# A nanobody against a bacterial ferredoxin

Target ferredoxin: MPYLKFLKAGVTVHFDTSIRLLELDEHVTFGCRAGNCGACTIRVVEGHQHLSATTPREKRLFTLTGETDPSVRLACQCKAYGDVVLHEIN

Starting nanobody (VHH): QVQLAESGGGLVQPGGSLRLSCSASGGIDDIVYNGWYRQAPGKQRELVASIIEIEGPETNYADSVKGRFTISRDNVEKRVYLEMNNLKPEDTAVYYCNAIDRRNDYWGQGTQVTVSS

Modelled complex:
């Protein structure tokens, strides 16, 4: 089974084929849940190829905030299809 | 607070071996991720090898180094190693040690590895 590892919380979540990170509000802090506020910011440590593509909402927010690190994502905009290791940023 | 220091880099001939060491001081007991990354001039930094300590140890390797490189962790000496065998010119890069605890992401300053005939 594929996994998500949350380095800050110290937990592993297993899933069958895919999971939306929005479903994991026990492990990630969410605000607007629509890509507008950045409360759910994560850094992808490994497995970025297993995440859905960066959304237009993410690109807009990152441009506005000056975020240039390509490993930074908004969890509310992510769906995982394979193993991912992430570090919660807040 | 964790401080990282790399050593063991240098100039080596193709087919040679090097052992990189990364020492960590401070709160090493909370480190849940150790990684070695490398960056060649004009290229993006890439993962070489990692150890993940979430719910038991797991190791991962870049395909380009599988079977040649070995990552290991010595919890008594508080060190992380990268043993590099059968080195190739394409392994030439600055190698960085990475450690992540539950709160912070730490990086070393890097050590140069040059593989040249």
């Amino acid at each position: 089974m594929p996994y998500l590892k949350f380095l800050k919380a110290g937990v592993t979540v297993h899933f069958d084929t895919s999971i939306r990170l929005l479903e994991l509000d026990e492990h990630v802090t969410f605000g607007c849940r629509a890509g507008n506020c950045g409360a759910c910011t994560i850094r992808v440590v490994e497995g970025h190829q297993h995440l859905s593509a960066t959304t237009p909402r993410e690109k807009r927010l990152f441009t506005l905030t000056g975020e240039t690190d390509p490993s930074v994502r908004l969890a509310c905009q992510c769906k995982a299809y394979g193993d991912v290791v992430l570090h919660e940023i807040n | 607070q964790v401080q990282l220091a790399e050593s063991g880099g240098g100039l080596v001939q193709p087919g040679g071996s090097l052992r990189l060491s990364c020492s960590a001081s401070g709160g090493i007991d909370d480190i849940v991720y150790n990684g070695w990354y490398r960056q060649a001039p004009g290229k993006q930094r890439e993962l070489v090898a990692s150890i993940i300590e979430i719910e038991g140890p797991e190791t991962n390797y870049a395909d380009s180094v599988k079977g040649r490189f070995t990552i290991s962790r010595d919890n008594v000496e508080k060190r992380v190693y990268l043993e590099m065998n059968n080195l190739k010119p394409e392994d030439t890069a600055v190698y960085y040690c990475n450690a992540i605890d539950r709160r912070n992401d730490y990086w070393g300053q890097g050590t140069q590895v040059t593989v040249s005939s």

The site on the target comprises strand residues Y3, K5, F6, G10, V11, T12, R43, V45, E46, V85 and H87, plus loop residues L7 and K8. Numbering is sequential along each chain, not an antibody scheme, and every change is in the nanobody. All structures and binding effects here are computed, not measured.

## CDR3 and the edge of the site

Round 1 makes R102K in the starting design, where this CDR3 arginine hydrogen-bonds to the backbone of target A9. Predicted affinity rises, and the variant becomes the current lead. The lysine rests against target K8, and the backbones of both K102 and D101 hydrogen-bond to target H87, suggesting a better-seated loop.

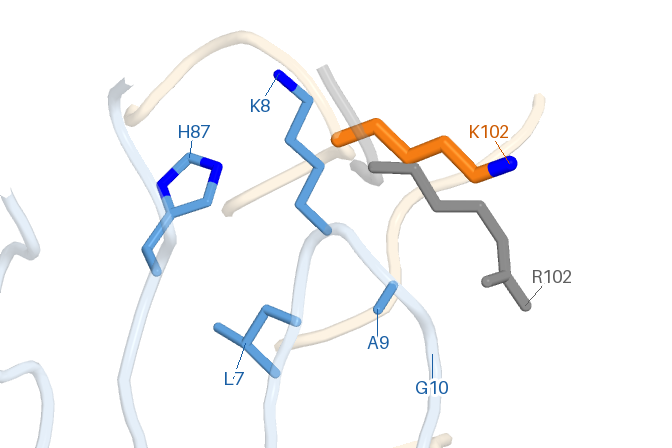
R102K near target K8, A9 and H87, with the old side chain gray, the new one orange and target residues blue. Throughout, dashed lines are the polar contacts of just the one model drawn; some don't hold up in repeat predictions, and the text doesn't count them.

Round 2 combines N34D+E53Y+D105N. N34 (CDR1) and E53 (CDR2) have no lasting hold on the target, and D105 (CDR3) only grazes target R43. The variant outperforms in silico, and all three changes carry forward. D34 and Y53 still make no consistent contact, while N105 brushes target R43 and H87. The contacts offer no clear explanation.

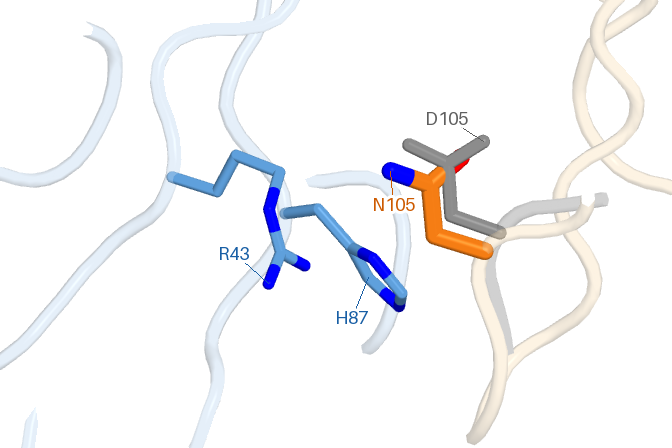
D105N with target R43 and H87.

## CDR1 at target L7

Round 3 tries V32K, replacing a valine that leans on target L7. Predicted binding is essentially unchanged, so the current lead stays. Lysine also reaches L7, probably with the hydrocarbon part of its side chain.

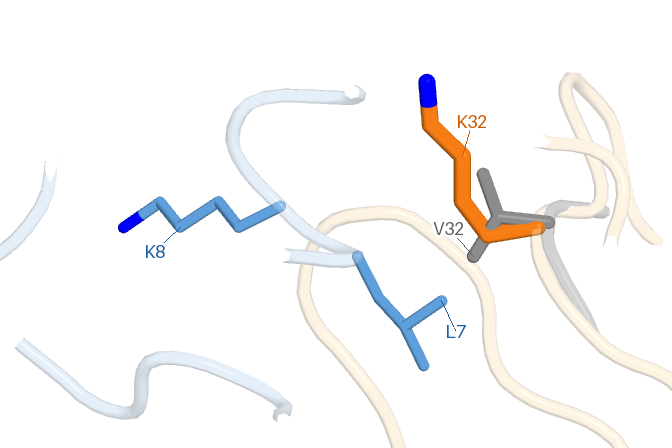
V32K with target L7 and K8.

Round 4 changes the same valine with V32I. Predicted affinity again holds level, and valine stays. Isoleucine keeps the contact with target L7, so this position appears to tolerate quite different side chains.

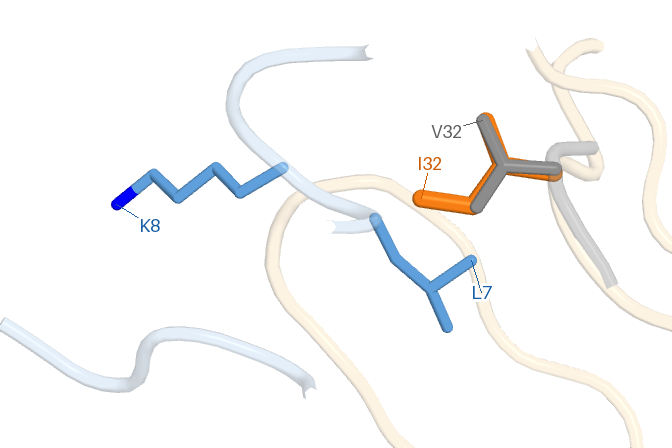
V32I with target L7 and K8.

## The target's basic residues and the G10 region

Round 5 pairs E58D+K102Y. E58 in CDR2 forms a salt bridge with target K5, while K102 contacts target K8 and H87. Predicted affinity is lower. D58 keeps the bridge, but Y102 only skims target L7, K8 and H87, without the backbone hydrogen bond. A looser CDR3 is plausible, though the shorter acid may contribute.

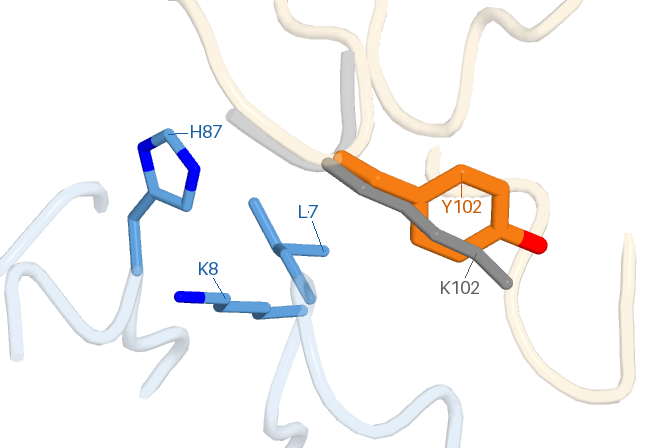
K102Y with target L7, K8 and H87.

Round 6 makes S50T+I100E+N105K. S50 (CDR2) hydrogen-bonds to target E46, I100 (CDR3) lies against target L7, V45 and H87, and N105 is at the fringe, near target R43. Predicted affinity falls sharply. T50 keeps its bond. E100 gains a salt bridge to R43 but leaves L7 and V45, and K105 puts a positive charge beside R43. Lost hydrophobic contact and repulsion could both be responsible.

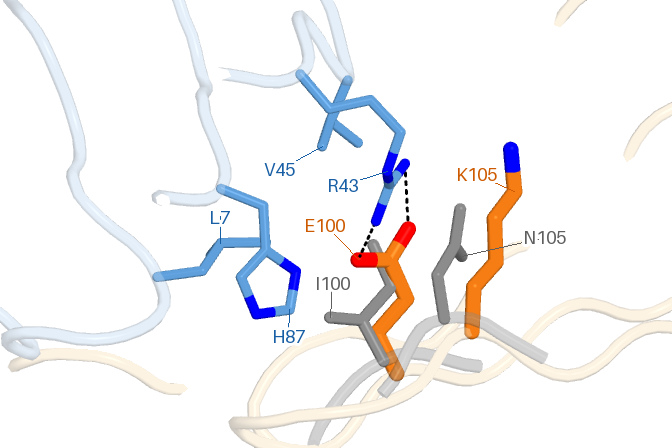
I100E+N105K with target L7, R43, V45 and H87.

Round 7 tests I54H in CDR2, where isoleucine nestles against target K5, L7 and G10. The variant underperforms in silico. Histidine reaches target V11 and hydrogen-bonds to T12 but gives up L7. The new bond apparently does not make up for losing a compact nonpolar side chain.

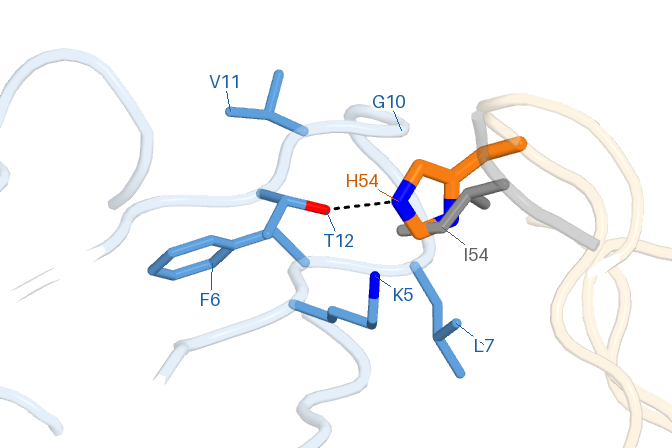
I54H with target K5, L7, G10, V11 and T12.

Round 8 restores two starting residues with K102R+N105D, replacing the lysine against target K8 and the asparagine near target R43. Predicted binding is reduced. R102 hydrogen-bonds to the backbone of target K8 and A9, and D105 forms a salt bridge with R43. These attractive-looking contacts do not explain the result, although it agrees with the preference for lysine in round 1.

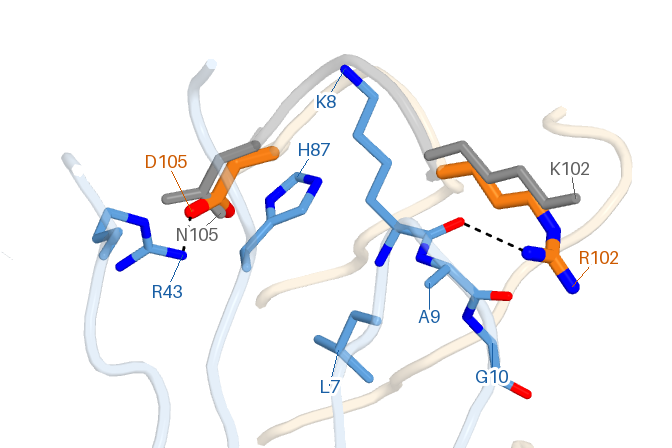
K102R+N105D with target K8, A9, R43 and H87.

Round 9 introduces V32L+R103N. V32 touches target L7, and R103 in CDR3 has only a glancing contact with target H87. Predicted affinity is higher, making this the current lead. L32 stays against L7, while N103 hydrogen-bonds to target K8. A neutral hydrogen-bond acceptor may suit this basic neighborhood better than arginine, but neither change is tested alone.

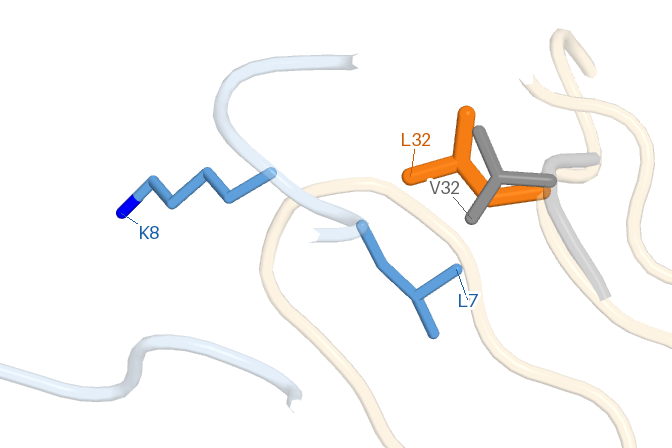
V32L with target L7 and K8.

## CDR1 and CDR2, from target K5 to E46

Round 10 applies I31V+I54V+E55D. I31 (CDR1) makes no regular contact, I54 meets target K5, L7 and G10, and E55 (CDR2) touches target V11 and hydrogen-bonds to T12. Predicted affinity is about the same, and the changes are not kept. V31 remains uninvolved, V54 covers target L7, G10 and V11, and D55 retains the T12 bonds. The shorter side chains seem to preserve the essential chemistry.

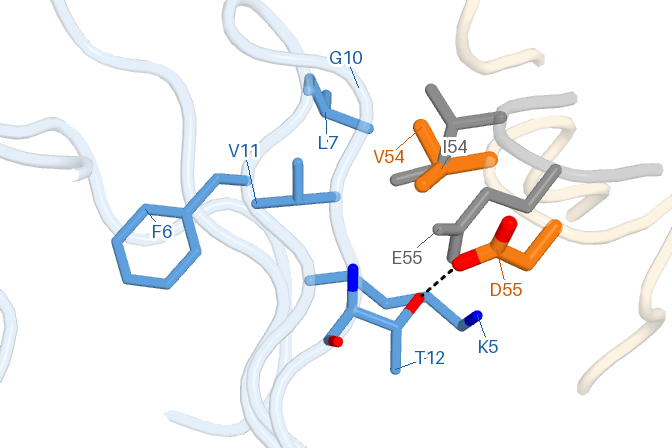
I54V+E55D with target K5, L7, G10, V11 and T12.

Round 11 makes Y33N+I52V. Y33 in CDR1 spans target L7, V45 and E46 and hydrogen-bonds to E46, while I52 in CDR2 rests on target K5. Predicted affinity is far lower. The variant cannot be placed reliably on the target, so its contacts are unknown. Losing the broad aromatic ring is a plausible cause, but a role for I52V cannot be excluded.

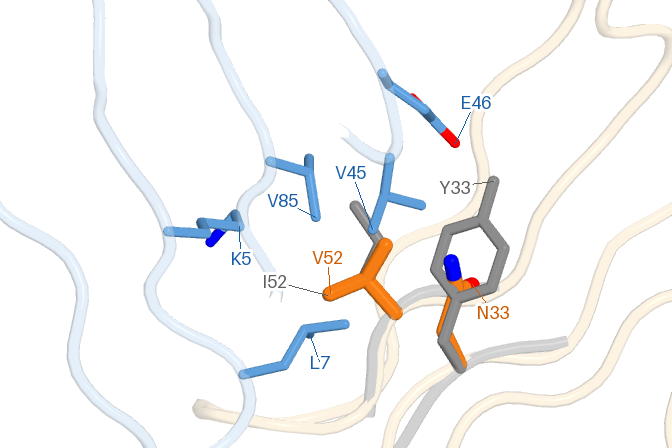
Y33N+I52V laid onto the earlier design's pose, with target K5, L7, V45 and E46.

Round 12 tries I54N at the isoleucine beside target K5, L7 and G10. Predicted affinity falls. Asparagine stays near L7 and G10 and hydrogen-bonds to the L7 backbone, but loses K5. As with histidine, a polar bond seems a poor exchange for hydrophobic packing here.

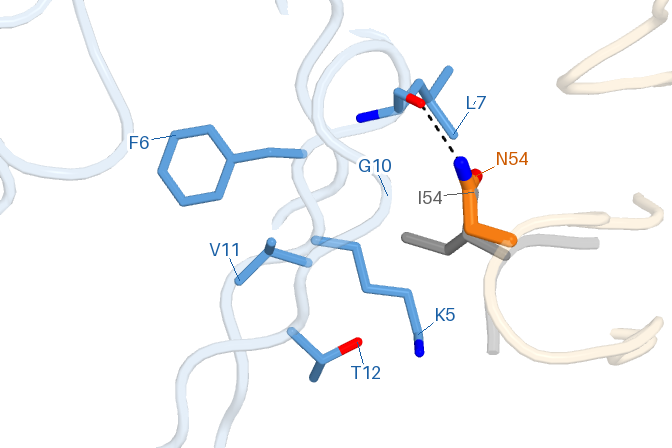
I54N with target K5, L7 and G10.

Round 13 is S50A, removing the hydroxyl that hydrogen-bonds to target E46. The change is expected to reduce affinity. Alanine hardly reaches E46, and the simplest reading is that the carboxylate benefits from a donor at this position.

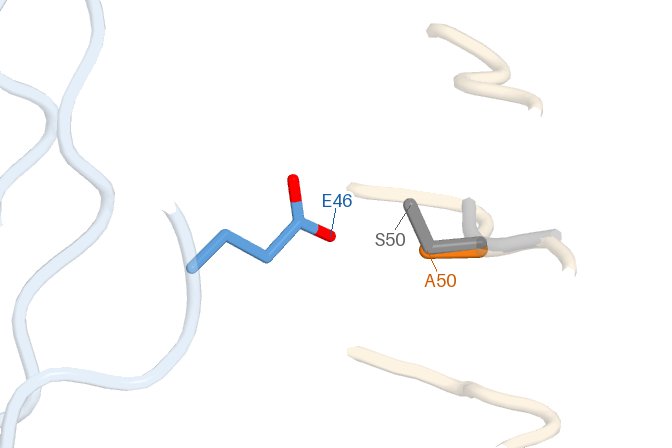
S50A with target E46.

Round 14 tests Y33R, replacing the tyrosine that covers target L7, V45 and E46. It underperforms in silico. Arginine touches the same residues and forms a salt bridge with E46. Charge pairing probably cannot replace a rigid ring that fits the nonpolar surface while donating a hydrogen bond.

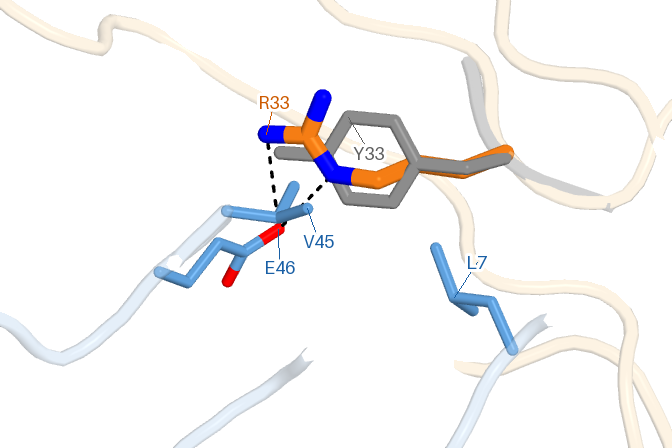
Y33R with target L7, V45 and E46.

## Across the three CDRs

Round 15 combines I54L+E55A+N105F. I54 sits against target K5, L7 and G10, E55 engages target V11 and T12, and N105 now rests on target R43. Predicted binding is greatly reduced. L54 and F105 keep their predecessors' partners, but A55 loses its grip, and N103 no longer bonds to target K8. The missing hydrogen bonds are a likely cost, though the three changes cannot be separated.

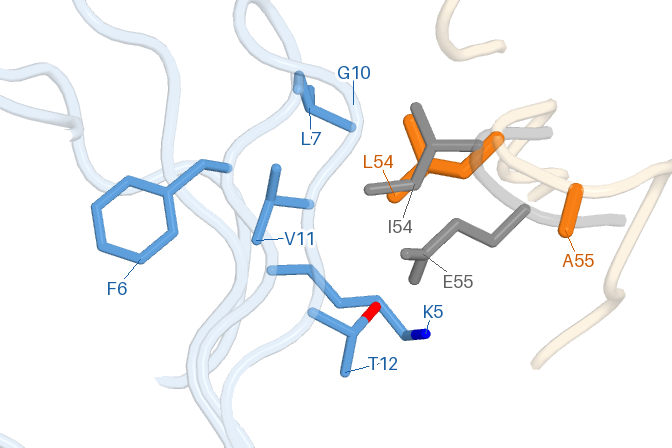
I54L+E55A with target K5, L7, G10, V11 and T12.

Round 16 pairs L32I+E58K. L32 contacts target L7, while E58 hydrogen-bonds to target Y3 and bridges to K5. Predicted affinity falls steeply. I32 still meets L7, but K58 disengages from the target. Since isoleucine at 32 is tolerated in round 4, reversing the charge opposite K5 is the likelier cause.

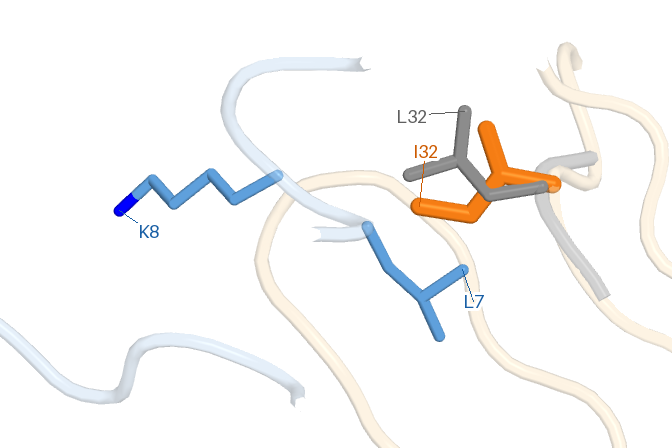
L32I with target L7 and K8.

Round 17 makes I54M+N103F+N105F. I54 contacts target K5, L7 and G10, N103 bonds to target K8, and N105 touches target R43. The variant underperforms badly in silico. M54 extends to target V11 and F105 to V45 and H87, but F103 loses the K8 bond. Hydrogen bonds from E55 to target T12 and from framework N60 to target E46 are also lost. The added bulk may disturb this polar network.

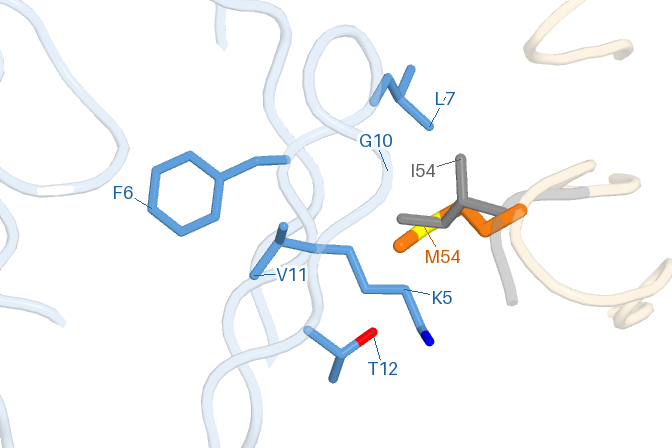
I54M with target K5, L7, G10 and V11.

Round 18 tries I52W, enlarging the residue that rests on target K5. Predicted affinity is much lower. Tryptophan also reaches target Y3 and V85, yet I54 loses target K5 and E55 loses V11. The large ring probably pushes the neighboring part of CDR2 out of place.

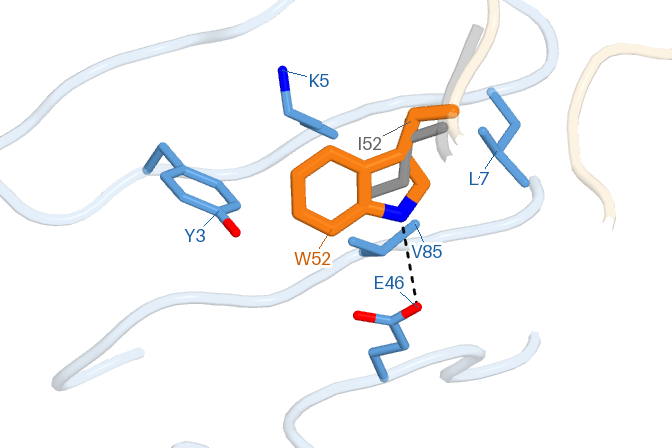
I52W with target Y3, K5 and V85.

Round 19 introduces Y33K+N105Q, replacing the tyrosine across target L7, V45 and E46 and the asparagine against target R43. The pair is expected to reduce affinity. K33 touches V45 and forms a salt bridge with E46 but leaves L7, while Q105 only brushes R43. This fits the preference for tyrosine in round 14, though Q105 may share the cost.

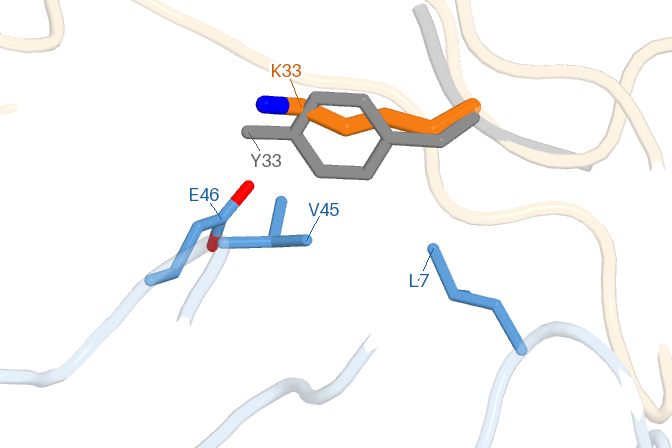
Y33K with target L7, V45 and E46.

## The final design and what the target wants

The best design is the lead from round 9, carrying V32L+N34D+E53Y+R102K+R103N+D105N. Its predicted affinity is far higher than that of the start, and its modelled interface is moderately confident.

Final nanobody: QVQLAESGGGLVQPGGSLRLSCSASGGIDDILYDGWYRQAPGKQRELVASIIYIEGPETNYADSVKGRFTISRDNVEKRVYLEMNNLKPEDTAVYYCNAIDKNNNYWGQGTQVTVSS

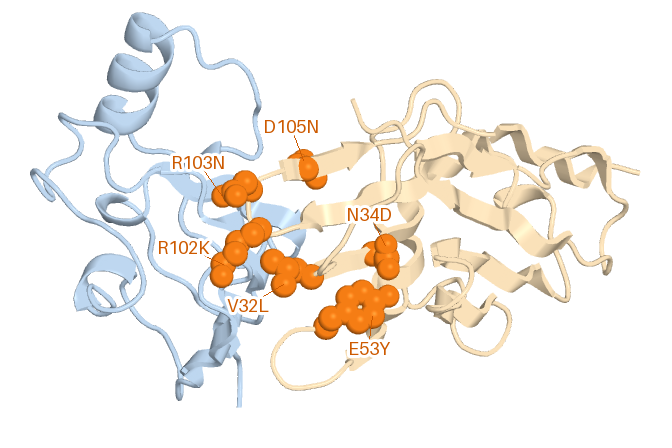
The final complex, with the target pale blue, the nanobody pale orange and side chains that differ from the start as orange spheres.

The predictions favor nonpolar cover over target L7 and V45, supplied by the nanobody's Y33 and I100, with the more tolerant position 32 alongside. They favor neutral hydrogen-bond donors around target E46, where Y33, S50 and N60 converge.

In CDR2, the predicted preference is for a moderately sized hydrophobic residue at 52, isoleucine or perhaps valine at 54, an acid at 55 bonding to target T12, and glutamate at 58 facing target K5. In CDR3, it is for lysine at 102, with the backbone bonded to target H87. Asparagines at 103 and 105, beside target K8 and R43, are also favored, though only as parts of combined changes.

The predictions argue against a bulky ring at 52, polar residues at 54, and trading the hydrophobic contacts of 33 or 100 for salt bridges. Positive charges facing target K5 or R43 also appear only in variants that fare poorly. On this surface, an added contact seems of little value if it displaces a well-fitted one.